# Shaping a minibinder for a DUF5063 protein

A tryptophan sits on a helix of the target, a DUF5063 domain-containing protein from Balneolaceae, with leucines, charged side chains and an aspartate-rich loop nearby. The binder is a helical protein of 65 residues. Every structure and outcome here comes from computational prediction, and no binding has been measured.

Target sequence: MLIPFMNIQTEINNFLDLVLERDSKLEKLSDLISALDKLAISTHQIEFEFDDKDYLDNSTFEYSEIRKKVENRFPDLGLYNIVRDVCDKVGDTQICTGDAIDDITDITLDLLNIRWRFENTSTNDALWNYELLFRTHWGRHLRNLQLYLHDLYL

Starting binder: TVEEIEEELEKLAEKMPDDEDKRELGERMLKVIRDYKKRYEDMPDEEKVKMYQKVLKEFKKRLKR

The two are predicted to dock like this:
Amino acid sequence: MLIPFMNIQTEINNFLDLVLERDSKLEKLSDLISALDKLAISTHQIEFEFDDKDYLDNSTFEYSEIRKKVENRFPDLGLYNIVRDVCDKVGDTQICTGDAIDDITDITLDLLNIRWRFENTSTNDALWNYELLFRTHWGRHLRNLQLYLHDLYL
Amino acid sequence: TVEEIEEELEKLAEKMPDDEDKRELGERMLKVIRDYKKRYEDMPDEEKVKMYQKVLKEFKKRLKR
């Protein structure tokens, strides 16, 4: 099967640029939807050899600073209903409150740390972390956010 | 050992019942460890220990957020 290689670093950089660097632009919401789809697709391209080196964790990114930028960039996004547990125990869960600004902020923070690894550790280490954090953290934020944006915009 | 790290992750996840984000993080970290056990069963034990130590380090870092 010859699916064109999705460049993970390109999609990370595109998302981070959209959220943190681009000037105020029209069509921000459709660009966000597209960037989220491309991030999700790129996770299918993850391949690495485990890098067993022990790297110092030099994360310097602050939630409150990033959240403020996200609020300014996407002021119309807000809170929404989500299901606490998505599992086969139908009816045995609670409604929780999702926060689209938090979703974008959490994804952004994880991707900033992953980009730092691409630049400062190794490609294999960064790809391992991208997969790990997709499975454990930013992936659920992405899927909840995608559903919210679908209902809001589409 | 691999089992010792898995036990530590389980204990950490079980002690986080009040914070929903941390509860979900713990549950998902355990699923990753179980998947890694299957996925990398042929990896040398020394390397597996290093991999699981990196997972544990990431988990502990996020528990402090």

Binder helices 2 and 3 face the site. Substitutions always refer to the binder, and each variant is built on and compared with the working design, the best so far.

## Helix 2 and its neighbours on helix 3

Is R23D/V32D/K50L predicted to make the binder less effective? Yes, less effective. Binder Val32 packs against target Leu132 and Arg135, whereas aspartate touches Thr136 instead. Position 23 switches its salt bridge from target Asp85 to Arg84, and Leu50 cannot keep lysine's bridge to target Asp52. Placing a charge in a hydrophobic contact may contribute to the loss.

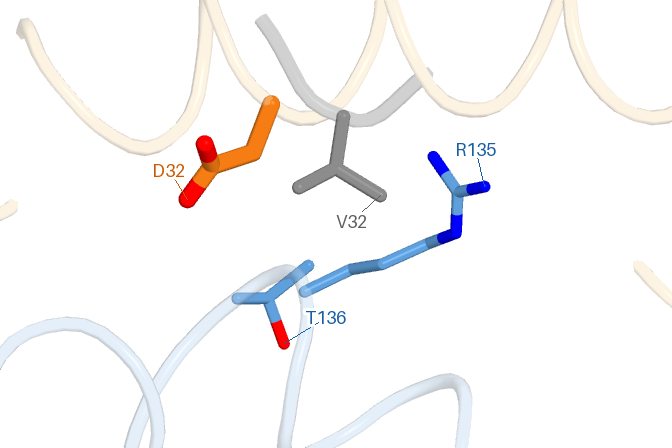
V32D beside target Arg135 and Thr136, with the old side chain gray, the new one orange and target residues blue. Dashes in these pictures mark polar contacts in a single prediction; a bond that most other predictions lack is treated as absent in the text.

Weaker or stronger: the binder with Y36I/E58Y? Weaker, in the prediction. Binder Tyr36 packs on and hydrogen-bonds to target Trp128, while the shorter isoleucine finds no steady partner. Tyr58 gains a hydrogen bond to target Thr136 but gives up glutamate's salt bridge to Arg117. Either loss could matter.

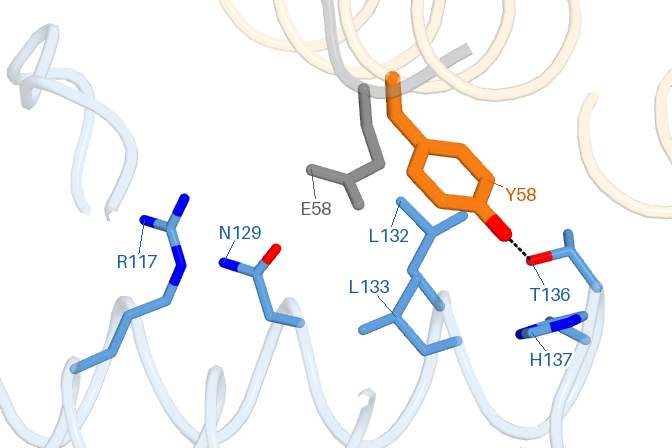
E58Y among target Arg117, Leu132, Leu133 and Thr136.

Can you order R28Y/Y40L/M51R without worrying about losing binding? No, predicted binding drops sharply. Binder Tyr28 adds a hydrogen bond to the backbone of target Arg135, and Leu40 loses only a faint touch on target Phe48. Arg51 keeps methionine's contact with target Phe50 and reaches Trp128. A charge against those rings may be costly, but the contacts do not clearly explain so large a fall.

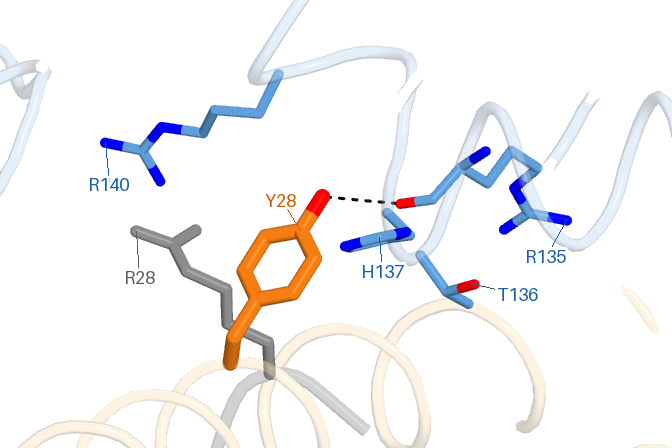
R28Y near target Arg135, Thr136 and Arg140.

## Around target Trp128 and the acidic loop

Does Y36V/K50W reduce the binder's predicted affinity? Yes, greatly, and the binder adopts a different pose. Valine at 36 loses tyrosine's hold on target Trp128. The bulky, neutral Trp50 abandons lysine's salt bridge to target Asp52 and merely grazes Arg84. Both original contacts may help set the binder's orientation.

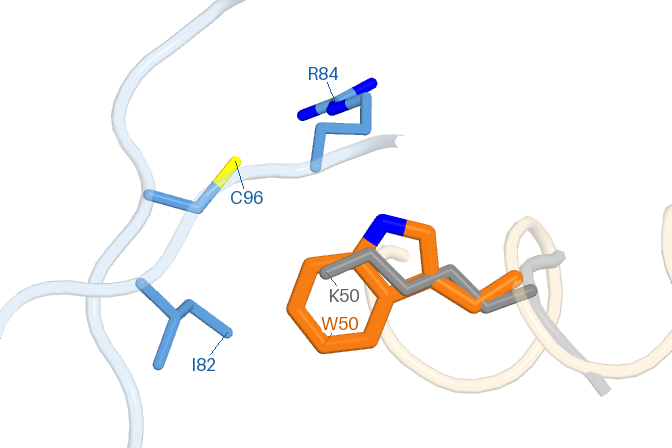
K50W near target Ile82, Arg84 and Cys96.

Should you prioritize V32G/V55D/K57E? No, predicted binding falls steeply, and no reliable pose emerges. Glycine removes the binder side chain that meets target Leu132 and Arg135, and it tends to destabilize helices. Aspartate replaces the valine lying against target Trp128, while glutamate reverses a charge that pairs with target Asp54. Each is a plausible cause.

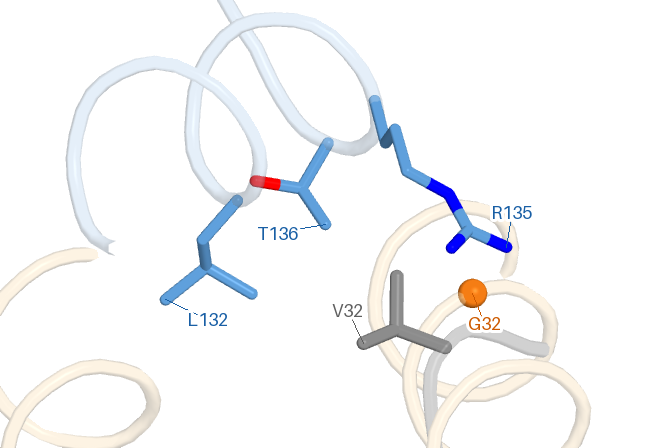
V32G laid onto the earlier pose, beside target Leu132, Arg135 and Thr136.

Is Y36R/Y40R/K54E expected to leave the binder less effective? Yes, much less, and the pose shifts. Binder Lys54 packs on target Phe50 and Trp128, hydrogen-bonds to the backbone of Asp51 and Lys53, and pairs with Asp125. Glutamate cannot donate those bonds and pairs with target Arg117 instead. Binder Arg36 leaves Trp128 for target Glu131, and Arg40 has no steady contact. The new salt bridges seem poor compensation.

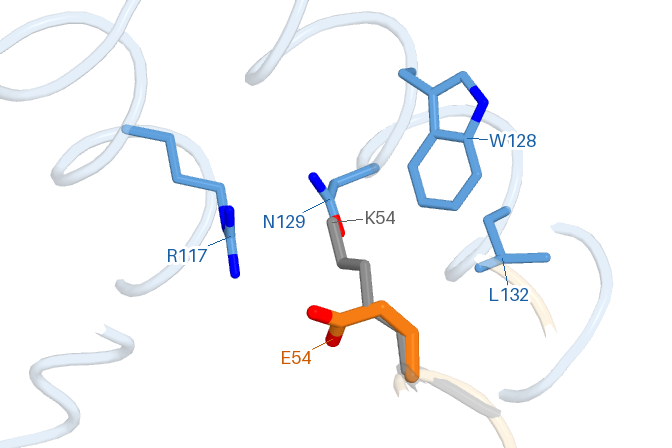
K54E among target Arg117, Trp128 and Leu132.

Does E20N/R39F/E47Q make binding weaker or stronger? Neither, as modelled. Binder positions 20 and 39 lose their salt bridges to target Arg84 and Glu131. Gln47 still packs on target Phe50, without glutamate's like charge near Asp52. Perhaps these bridges are worth little, or relieved repulsion offsets their loss. The working design stays the same.

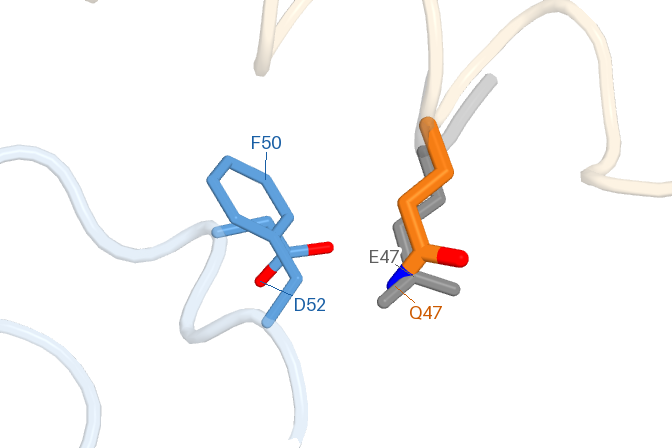
E47Q beside target Phe50 and Asp52.

Could you order Y36K/R65H and expect to keep binding? No, the computed drop is large. Binder Lys36 still touches target Trp128 and adds a salt bridge to Glu131, but lacks tyrosine's ring and its hydrogen bond. His65 loses only glancing contacts with target Asp110 and Asn113. Suspicion therefore falls on position 36, where a flexible chain may fit less well than a flat ring.

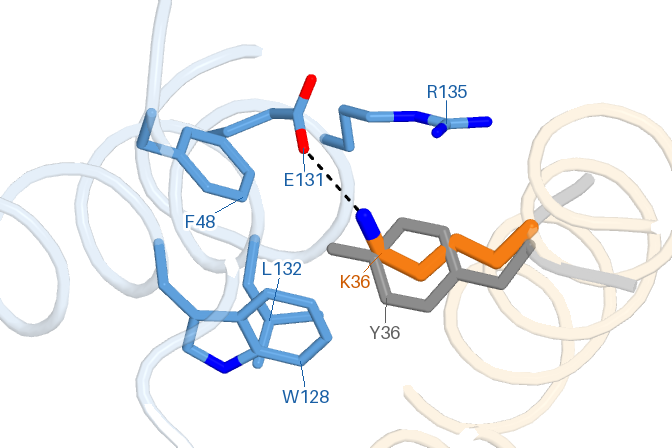
Y36K among target Trp128, Glu131, Leu132 and Arg135.

Does K50N/K54W lower the modelled affinity? Yes, severely, leaving no dependable pose. The variant removes the binder lysines that pair with target Asp52 and Asp125. Tryptophan offers plenty of packing surface, but probably cannot reproduce the way a slender, charged side chain reaches the loop's backbone.

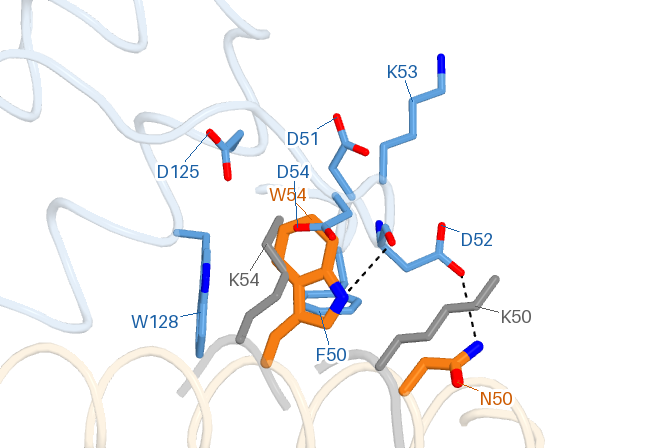
K54W and K50N by target Phe50, Asp52, Asp125 and Trp128.

## From target Arg84 to His137

Does E20D/R23E/M29F deserve priority? Not particularly; predicted binding is about unchanged, so it is not kept. The shorter binder Asp20 loses the salt bridge to target Arg84, and Glu23 takes it over, giving up arginine's bridge to Asp85. Phe29 rests on target Thr136 as methionine does. This looks like an even exchange.

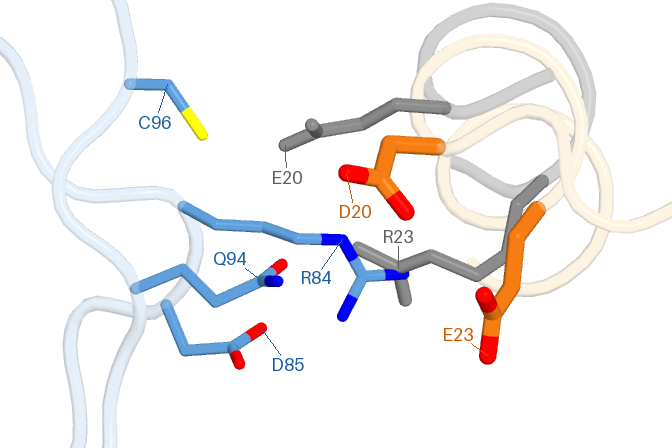
E20D and R23E near target Arg84 and Asp85.

Does D19N/K54R/R62L render the binder less effective? No, it is predicted to be more effective. Binder Arg54 keeps lysine's contacts and adds packing and a backbone hydrogen bond at target Asp52, plausibly because its broad guanidinium group offers more donors. Leu62 trades arginine's bonds to target Asp110 and His137 for packing on His137, while still touching Leu133. Position 19 has no steady contact either way. The credit cannot be divided, and all three substitutions enter the working design.

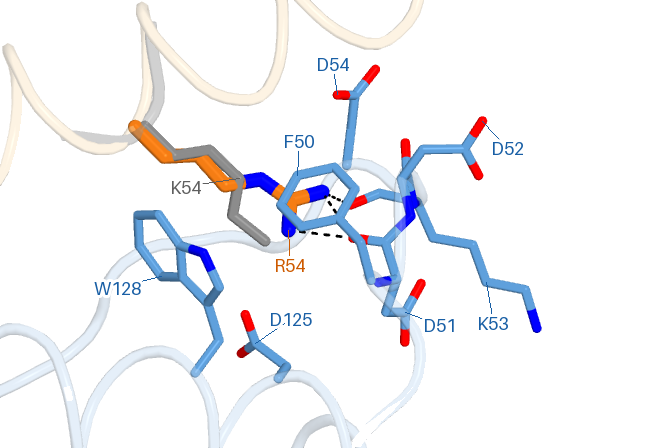
K54R among target Phe50, Asp51, Asp52, Lys53, Asp125 and Trp128.

## The helical face around target Leu132 and Thr136

Weaker or stronger with V32T/Y36F? Neither, by prediction, and the working design stands. Binder Thr32, shaped much like valine, keeps the packing on target Arg135 and Thr136. Phe36 stays against target Trp128 and also meets Leu132 and Arg135. Set beside the earlier variants, this suggests that the ring at 36 matters more than its hydroxyl.

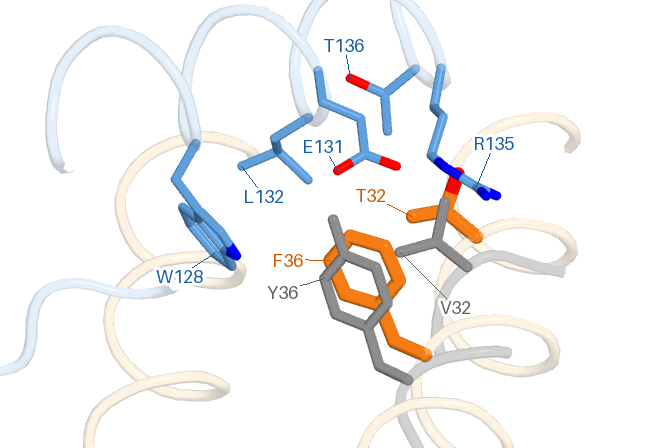
Y36F and V32T beside target Trp128, Leu132, Arg135 and Thr136.

Can you order E6Q/V55A without fear of losing binding? Yes, binding is predicted to improve, and both substitutions are carried forward. Position 6, on binder helix 1, has no steady target contact before or after. Ala55 packs on target Trp128 just as valine does, while binder Tyr40 loses a hydrogen bond to that tryptophan. The contacts leave the gain unexplained, though alanine's small size and preference for helices may help.

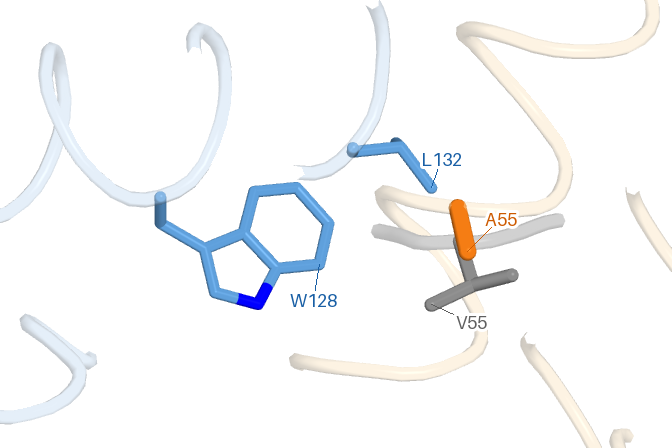
V55A beside target Trp128 and Leu132.

Does L25I/M29F reduce the expected affinity? Yes, it seems to decrease. Binder position 25 moves its packing from target Thr136 to His137, and Phe29 adds target Leu132 to methionine's contact with Thr136. Meanwhile, binder Arg28 loses a hydrogen bond to the target backbone and Leu62 slips off target Leu133. Since M29F also appears in a neutral variant, its effect may depend on its neighbours.

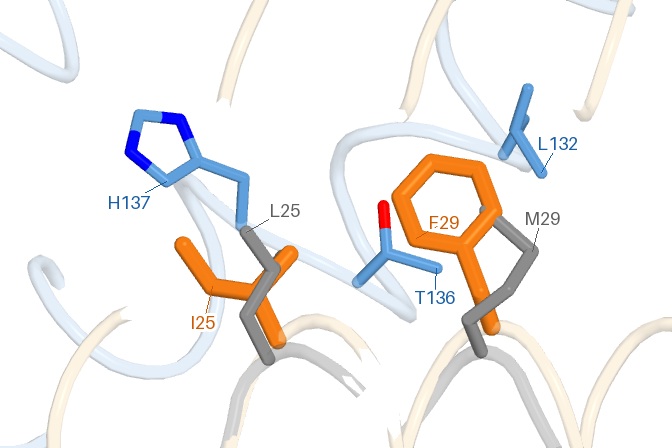
M29F and L25I near target Leu132, Thr136 and His137.

Should R39Q/K50H/L62H go to the front of the queue? No, computed binding falls. Binder Gln39 loses arginine's salt bridge to target Glu131. His50 still packs on and hydrogen-bonds to target Asp52, and His62 keeps leucine's contacts with target Leu133 and His137 while adding a hydrogen bond to Asp110. Losing positive charge near acidic residues may hurt, but no cause is isolated.

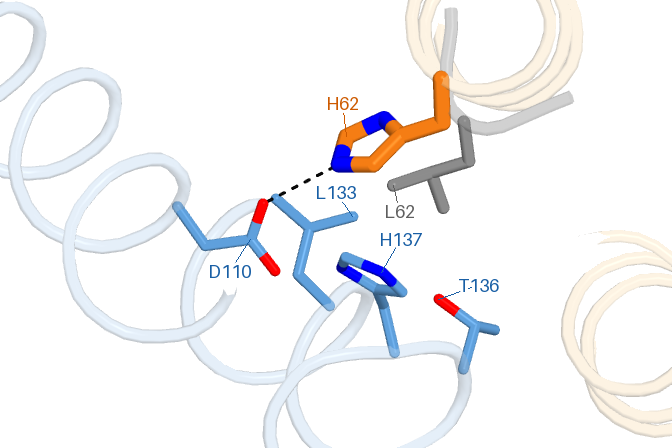
L62H among target Asp110, Leu133 and His137.

Is P17M/E24D/L25I predicted to make the binder less effective? No, more effective, and it becomes the working design. Binder Asp24 pairs with target Arg140, whereas glutamate pairs with Arg84 close to the like charge of Asp85. Ile25 again moves from target Thr136 to His137. Position 17 has no steady contact, though replacing proline may ease the end of helix 1. Because L25I also occurs in a weaker variant, it cannot simply take the credit.

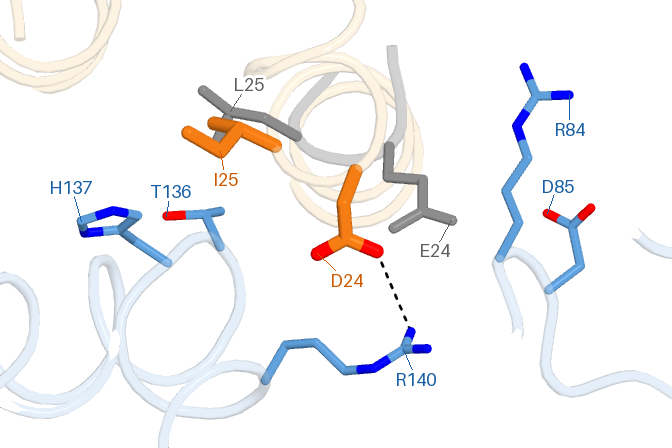
E24D and L25I near target Arg84, Asp85, His137 and Arg140.

## What this target wants

The best design overall carries E6Q/P17M/D19N/E24D/L25I/K54R/V55A/R62L. It has a confidently modelled interface and is predicted to bind far better than the starting binder.

Final binder: TVEEIQEELEKLAEKMMDNEDKRDIGERMLKVIRDYKKRYEDMPDEEKVKMYQRALKEFKKLLKR

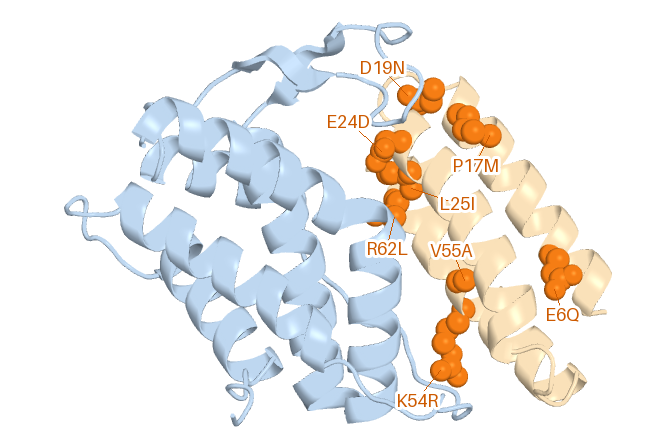
The final complex, with the target pale blue, the binder pale orange and side chains that differ from the start as orange spheres.

The predictions favor a binder built around target Trp128. Binder position 36 suits an aromatic ring, either tyrosine or phenylalanine. Position 54 suits a long positive side chain, arginine in the best design, that reaches target Asp125 and the loop backbone. Methionine at 51 and a small nonpolar residue at 55 complete the packing.

Along the rest of the site, they favor valine or threonine at binder position 32, leucine at 62 against target His137, and lysine at 50 by target Asp52. Acidic residues at 24 and 58 pair with target Arg140 and Arg117. The binder's charges at 20 and 23, near target Arg84, appear more negotiable.

Avoid aliphatic or basic replacements at binder position 36, glutamate or tryptophan at 54, aspartate at 32 or 55, and glycine at 32. Because the substitutions come in groups, each of these preferences is an inference about a position rather than an isolated effect.